# Editing an antibody Fv against a MoaD/ThiS family protein

The target was a MoaD/ThiS family protein from Actinomycetota.

Target sequence: MITVRFFAAAADAAGTESLELDASGLESVGAVAEQLADRFGGELRRVIDRSSFLLNGERVETVHSIAPGDAIDVLPPFAGG

Starting Fv, with heavy (HC) and light (LC) chains each numbered sequentially: VH: QVQLQESGAELVRPGASVKLSCKASGYTSTDYYINWVKQRPGQGLEWIGNIYLGDGETNYNQKFKDKATLTVDKSSNTAYIQLSSPTSEDSAVYYCTRADSVTGYWGQGTTLTVSA VL: DIQLTQSPALMSASPGEKVTMTCSASSSVMFVYWYQQKPRSSPKPWIYLTSRLYSGVPARFSGSGSGTSYSLTISSMEAEDAATYYCQQGLESPVTFGGGTKLELK

Here is the predicted structure of the unmutated complex.
Amino acid sequence: MITVRFFAAAADAAGTESLELDASGLESVGAVAEQLADRFGGELRRVIDRSSFLLNGERVETVHSIAPGDAIDVLPPFAGG
Amino acid sequence: QVQLQESGAELVRPGASVKLSCKASGYTSTDYYINWVKQRPGQGLEWIGNIYLGDGETNYNQKFKDKATLTVDKSSNTAYIQLSSPTSEDSAVYYCTRADSVTGYWGQGTTLTVSA
Amino acid sequence: DIQLTQSPALMSASPGEKVTMTCSASSSVMFVYWYQQKPRSSPKPWIYLTSRLYSGVPARFSGSGSGTSYSLTISSMEAEDAATYYCQQGLESPVTFGGGTKLELK
């Protein structure tokens, strides 16, 4: 299980500010982002594709690996979305 | 290494349209926004708007909606701001930035002078 | 639009003094960003996500706050810290900046 938090336009597109995700079989931040985009549809896909990510409070690229108990923050671009 | 190179200083007459450029280098992706920020001499910072380099989607500060037009040339990684009907109030330094929640790259600024 | 009010507009500090300046938002924001600007130079990204220092920013700088109340602190003033500091919010459109705090060396 990992925790995902959404901010501003990302929260609006997801319809929630946070969720717990079963990330079994997902190996990267980018894989998590893709699953969320698939799950919540086109508006979240648009925002998340343009968003930055923190992993456990650290700025990361989408190729970065994940582990159980990780927390991911989805930070949309300024004034976008 | 990301760099934003802005066009050179401009001196224009009132009413003569002007177009400033911001070329991004050091990265080949177009998946980011370029923001434009105005600073009049001795004054603070005003956000004009931004544009997504990948598809040209724009967001404008309503204050600047009738003054500024933002465009992109995706093939050259260049963003543009066109200022319509310039007046002395448009005399300022115009910055382009690649800035988001975690990233902050700023161009060197372009000085625009609108002489009466 | 979210208004950011910086206080004080002008302040002085001697070398070694602790400096604190504030940024108040007209409504709650998630994060505040800080920029340092010296004369004839572009603003430099200084602090992001309220409390995170950009690379190259001296460790004597810190940021804090939440909701509508944010601050930038310099633990021990140095001459090179004399500049104007701007706060910004950007997750709500339009992006807005504070009016700035000019910090002078006493």

Every structure here was predicted, and every statement about binding was computed from those models rather than measured.

## HC Y52V + LC L91F

HC Y52 lay against target R50, and LC L91 against target A8 and P76. Changing them to valine and phenylalanine was predicted to diminish binding, so the starting design remained the parent sequence.

HC V52 still reached target R50, but LC F91 touched only target A8, and LC F31 lost target L75. Thinner packing may have been the cost, though neither edit was tested alone.

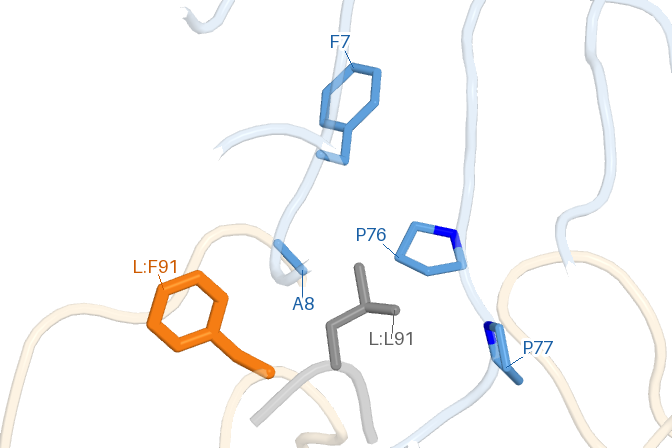
LC L91F, with the old side chain in gray, the new one in orange, and target F7, A8, P76 and P77 in blue. Dashes in these pictures mark polar contacts in a single prediction; the text follows the consensus of the predictions, so the two can differ.

## HC Y52D + HC S101P

This variant replaced HC Y52, the ring beside target R50, and HC S101, which touched target L75 and hydrogen-bonded to the target P76 backbone. It ranked worse than the parent sequence.

HC D52 found no stable partner, HC E57 lost its salt bridges to target R46 and R50, and HC Y33 stopped packing against target R50. HC P101 met target L75 and F78 but, as a proline, could not donate a hydrogen bond. One reading is that the tyrosine ring had helped position the arginine for its other partners.

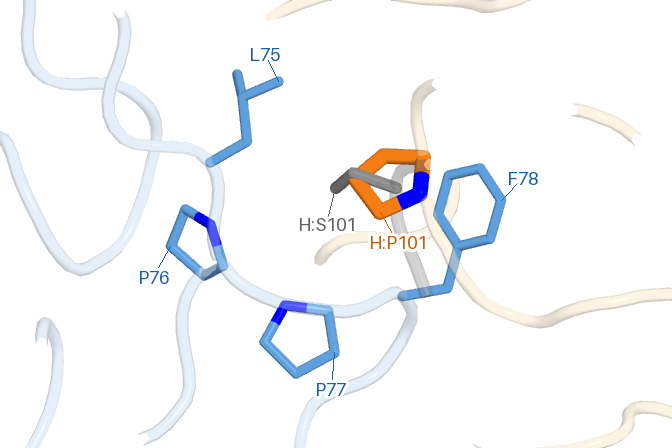
HC S101P with target L75, P76, P77 and F78.

## HC L53P

HC L53, in CDR-H2, had no consistent contact with the target. Proline here was predicted to boost binding, and the variant became the parent sequence.

The proline made no lasting contact either, while HC T103 lost its hydrogen bond to target R59 and LC F31 lost target F7. The contacts did not explain the gain; proline may have stiffened the loop in a useful shape.

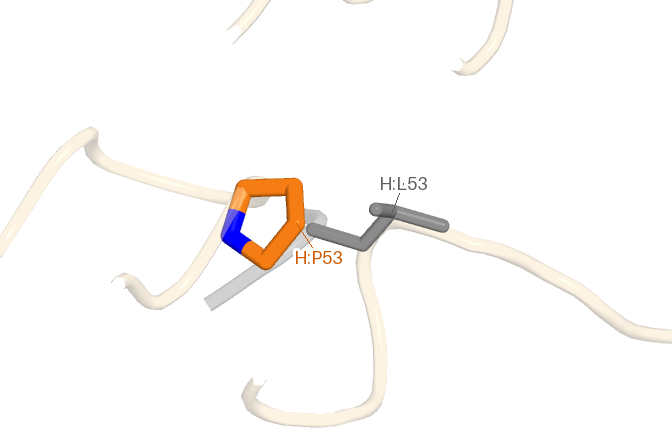
HC L53P, with no target residue near enough to draw.

## HC Y33W + HC D100R + LC Y33S + LC R52Y

HC Y33 hydrogen-bonded to target R50 and rested against target R50, P77 and G80, while HC D100 grazed target S52, P77 and F78. LC Y33 contacted target F78, and LC R52 bonded to the target G57 backbone. With all four replaced, the Fv was expected to be a far weaker binder.

No reliable binding arrangement emerged, so new contacts could not be read and no single edit could be blamed.

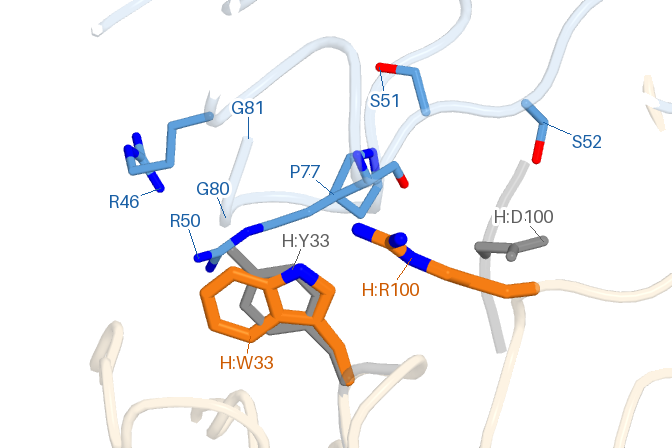
HC Y33W + HC D100R overlaid on the parent pose, with target residues including R50, S52, P77 and G80.

## HC N50R + HC S101V

Both original residues hydrogen-bonded to the target backbone, HC N50 at F78 and HC S101 at P76, and the serine also touched target L75. The variant ranked far worse.

The Fv shifted, placing HC R50 against target P77 and HC V101 against target S52 and L75. HC D100 gained a salt bridge to target R59 and LC Y35 reached target G81, but both original backbone bonds disappeared, as did the bridge from HC E57 to target R46. The larger side chains probably did not fit the original arrangement.

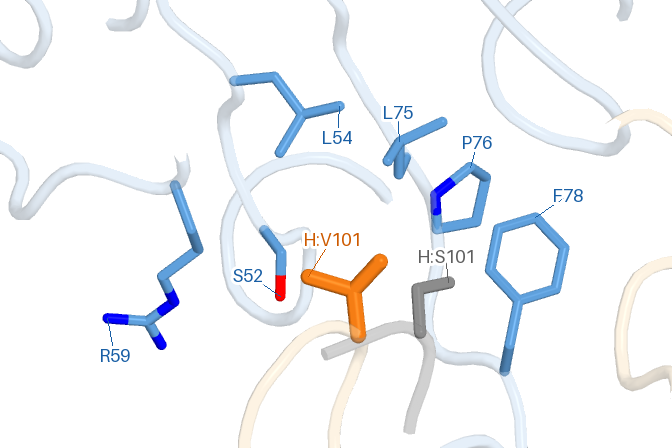
HC S101V with target S52, L54, R59, L75, P76 and F78.

## HC D100F

HC D100, in CDR-H3, made only glancing contact with target S52, P77 and F78. Phenylalanine in its place was predicted to diminish binding sharply.

The Fv could no longer be placed on the target with confidence. The ring may have been too bulky, or the aspartate may have supported the shape of its own loop.

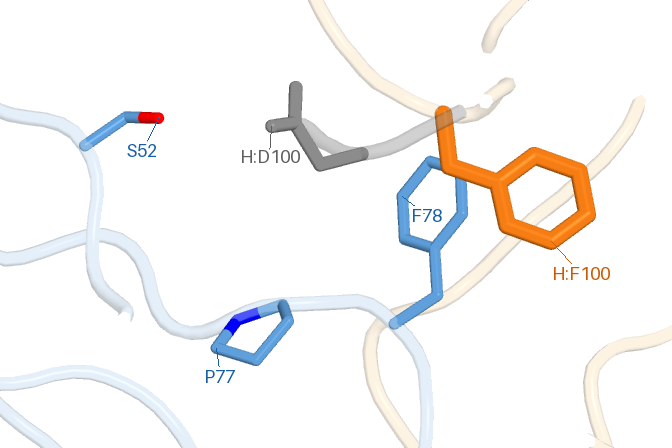
HC D100F overlaid on the parent pose, with target S52, P77 and F78.

## HC D100N + LC G90V

HC D100, at the edge of target S52, P77 and F78, became its neutral counterpart. LC G90, which shared a backbone-to-backbone hydrogen bond with target A79, became valine. A far weaker binder was expected from this pair.

The modelled complex was too uncertain to assign contacts. A branched side chain could have obstructed the close backbone approach that glycine allowed, but the missing charge was another possible cause.

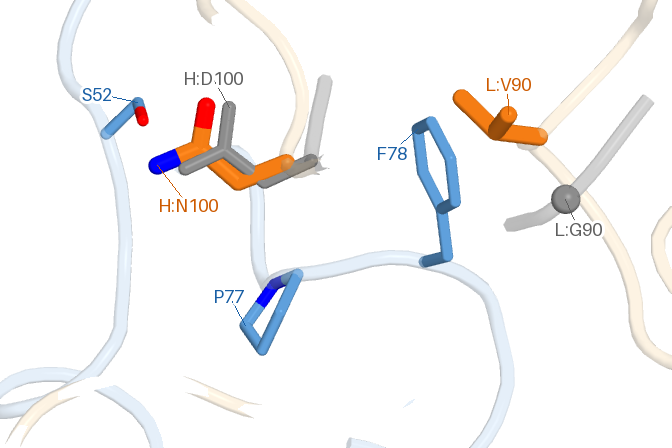
HC D100N + LC G90V with target S52, P77 and F78.

## HC V102D

HC V102 sat against target S52 and R59, and its backbone hydrogen-bonded to that arginine. The aspartate variant ranked far worse than the parent sequence.

HC D102 touched target R59, but in a shifted pose where the salt bridge came from HC D100 instead. HC Y33 and HC N50 lost their hydrogen bonds to target R50 and F78, and HC W47 left target A79. The site apparently suited a nonpolar side chain, despite the positive charge nearby.

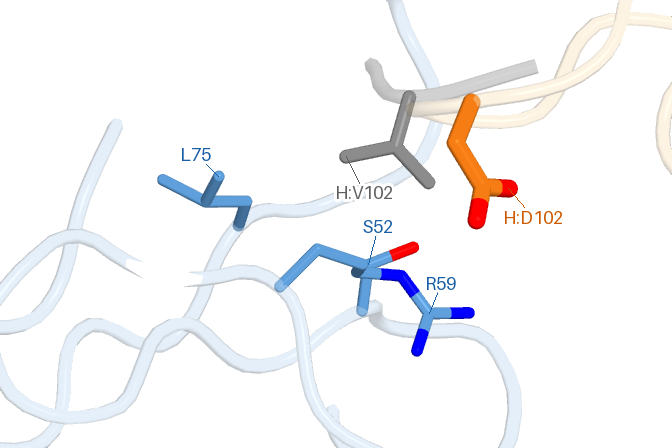
HC V102D with target S52, R59 and L75.

## HC D100E

This edit kept the charge of HC D100, which brushed target S52, P77 and F78, and lengthened it by one methylene. It was predicted to diminish binding greatly.

No dependable pose was found. Negative charge alone was therefore not enough, which suggested that the short reach or exact geometry of aspartate mattered.

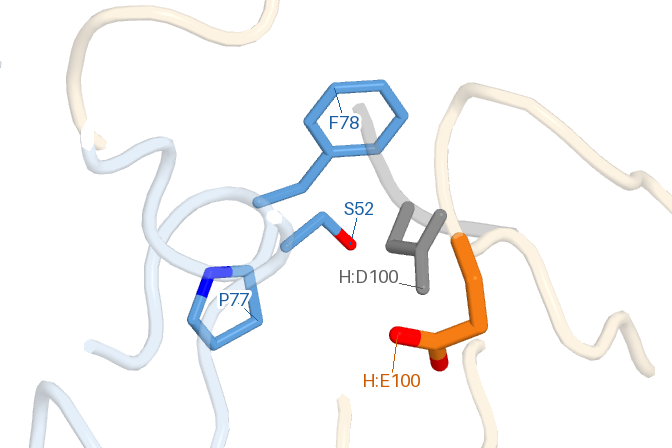
HC D100E overlaid on the parent pose, with target S52, P77 and F78.

## HC D100E + LC G90I

Glutamate again replaced HC D100 near target S52, P77 and F78, while isoleucine replaced LC G90, the backbone partner of target A79. This variant ranked far worse.

Its placement on the target was unresolved. Because HC D100E had done the same alone, the result said little about LC G90I.

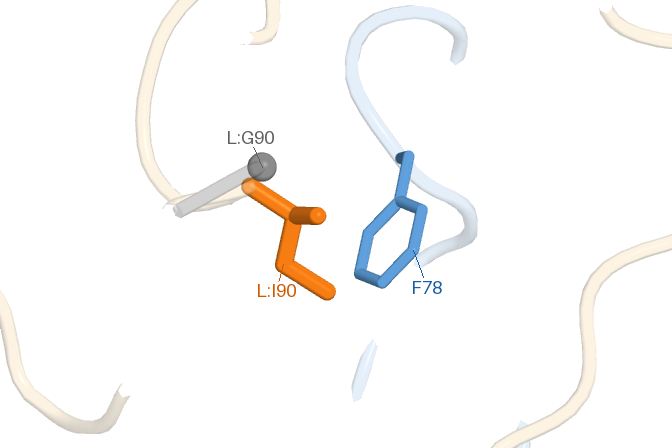
LC G90I overlaid on the parent pose, with target F78.

## LC M30E + LC L91F

In the parent sequence, LC M30 leaned on target F7 and LC L91 on target P76. The double variant was expected to be a stronger binder, and both edits were carried forward.

LC E30 kept the contact with target F7 and added a hydrogen bond to the target A8 backbone. LC F91 met target A8 and LC F31 regained target F7, although LC L49 lost target L54. A closer fit around target F7 and A8 plausibly helped. LC L91F had also appeared in a lower-ranked variant with HC Y52V, so its own contribution remained unclear.

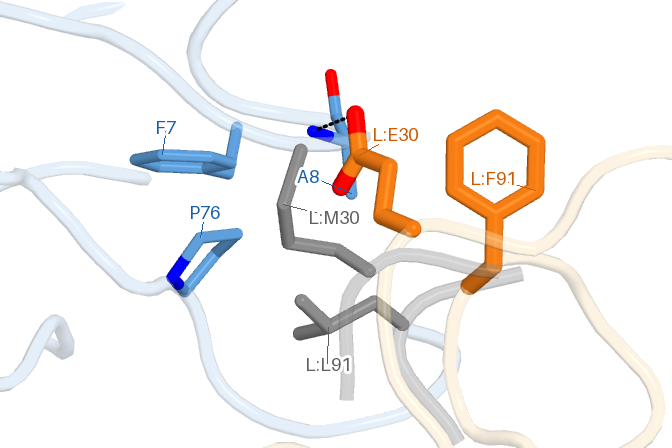
LC M30E + LC L91F with target F7, A8 and P76.

## HC S101A + HC T103E + HC G104S + LC R52K

HC S101 bonded to the target P76 backbone, HC T103 only skimmed target R59, and HC G104 had no regular target contact. LC R52 bonded to the target G57 backbone. Together the four edits were predicted to boost binding, and all entered the parent sequence.

HC E103 formed a salt bridge with target R59, although it also lay near the like-charged target E61. HC A101 touched target L75, HC S104 had no stable target partner, and LC K52 preserved the backbone bond. LC F91 extended to target L75 and P76 and LC L49 recovered target L54, while LC E30 lost its bond to target A8 and LC Q88 left target F78. The new charge pair and added nonpolar packing were likely contributors, but no edit was isolated.

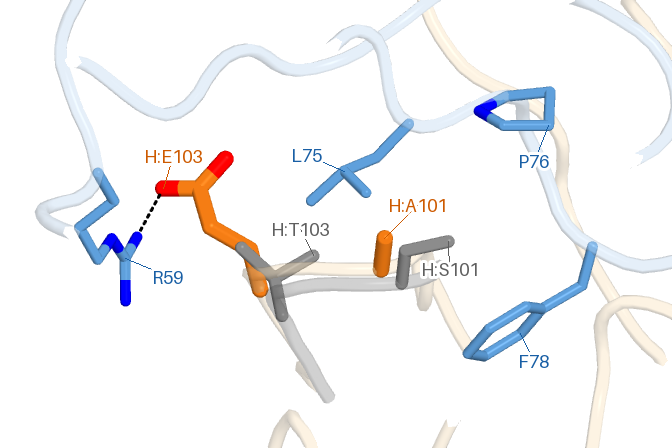
HC S101A + HC T103E with target R59, L75, P76 and F78.

## HC D55P + LC S93G

HC D55 formed a salt bridge with target R50, and LC S93 lay against target A79. The variant ranked about the same, and the parent sequence was retained.

Both new residues made only faint contact with those partners. HC N59 gained a hydrogen bond to the target A79 backbone and LC V95 met target F78, while LC F91 lost target L75. The gains and losses may have cancelled out.

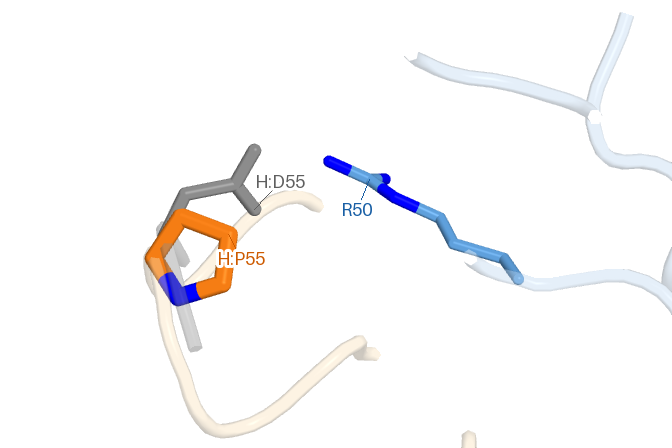
HC D55P with target R50.

## HC Y33S + LC L49S + LC Y54L + LC F91Y

HC Y33 engaged target R50 and P77, and LC L49 covered target L54 and L75. LC Y54 lightly touched target R59, and LC F91 spanned target A8, L75, P76 and F78. The edited Fv was expected to be a much weaker binder.

In a shifted pose, HC S33 retained only target P77, LC S49 bonded to the target G57 backbone, LC L54 had no steady partner and LC Y91 moved to target F7. Target F78 gained HC N35, W47 and T97 as neighbors but lost its backbone bond to HC N50. Trading two large side chains for serine probably removed packing that held the pose, though the other edits could have contributed.

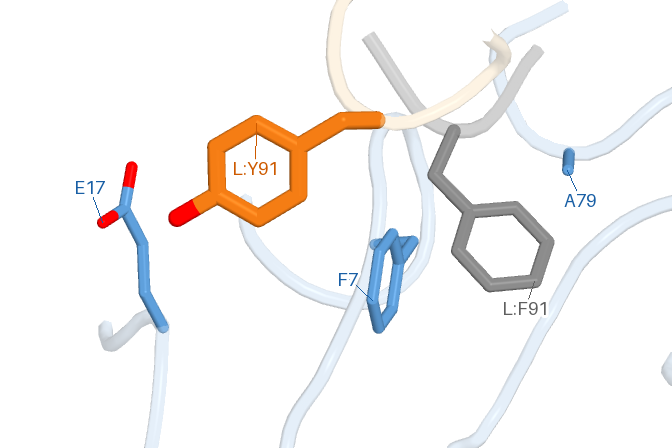
LC F91Y with target F7, E17 and A79, with the parent Fv overlaid on the variant's pose.

## LC Y48R + LC Y54H

LC Y48, a framework residue, rested against target R59, which LC Y54 just reached. Replacing both tyrosines was predicted to diminish binding, and neither edit was kept.

Neither new residue held a target contact. HC V102 lost its backbone bond to target R59, LC L49 lost target L75, and HC E103 was no longer close to target E61. An arginine may have been repelled by target R59 where an aromatic ring had supported it.

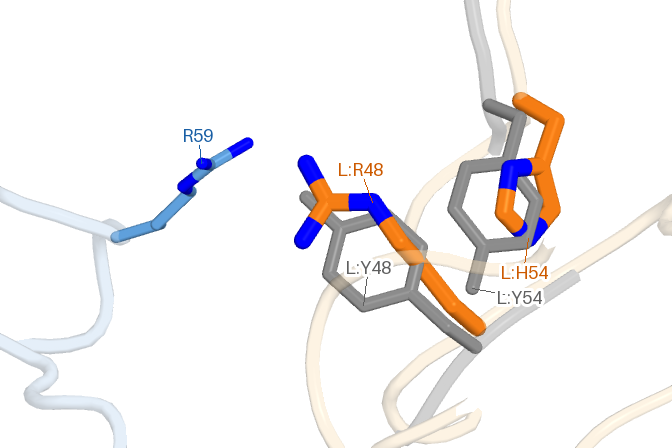
LC Y48R + LC Y54H with target R59.

## HC L53P + HC S101A + HC T103E + HC G104S + LC M30E + LC R52K + LC L91F

The best design carried these seven edits. It ranked far better than the start, and its interface was predicted with confidence.

Final sequence: VH: QVQLQESGAELVRPGASVKLSCKASGYTSTDYYINWVKQRPGQGLEWIGNIYPGDGETNYNQKFKDKATLTVDKSSNTAYIQLSSPTSEDSAVYYCTRADAVESYWGQGTTLTVSA VL: DIQLTQSPALMSASPGEKVTMTCSASSSVEFVYWYQQKPRSSPKPWIYLTSKLYSGVPARFSGSGSGTSYSLTISSMEAEDAATYYCQQGFESPVTFGGGTKLELK

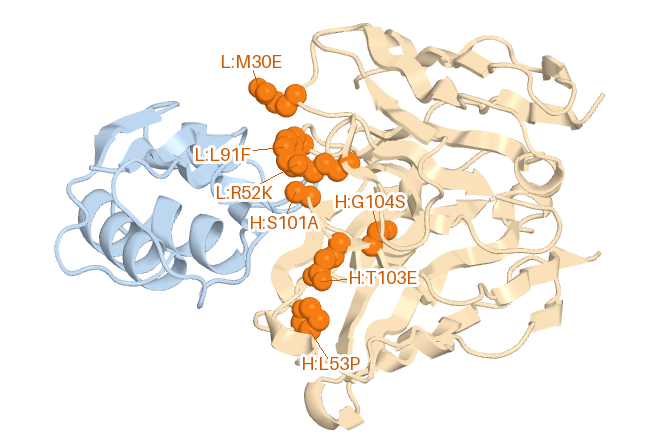
The final complex, with the target in pale blue, the Fv in pale orange and the side chains that differ from the start as orange spheres.

The predictions favored a binder that held the target's C-terminal stretch, L75 to A79, with nonpolar packing and backbone hydrogen bonds. Aromatic HC Y33, HC W47, LC Y33 and LC F91 supplied the packing, along with LC L49 and a small HC A101. HC N50 and LC G90 supplied the bonds. Nearby, LC E30 and F31 covered target F7, and either lysine or arginine at LC 52 reached the target G57 backbone.

The target's arginines were best matched by acids alongside packing residues. HC E57 paired with target R46 and R50, with HC Y33 and Y52 flanking the latter, whereas the HC D55 bridge appeared replaceable. HC E103 paired with target R59, supported by nonpolar HC V102 and aromatic LC Y48. Away from direct contact, proline was preferred to leucine at HC 53.

The clearest things to avoid were larger residues at HC D100, even glutamate, and aspartate at HC V102. Variants that enlarged LC G90 or HC N50, or replaced the interface tyrosines, were also disfavored, although those edits were only tested in combination with others.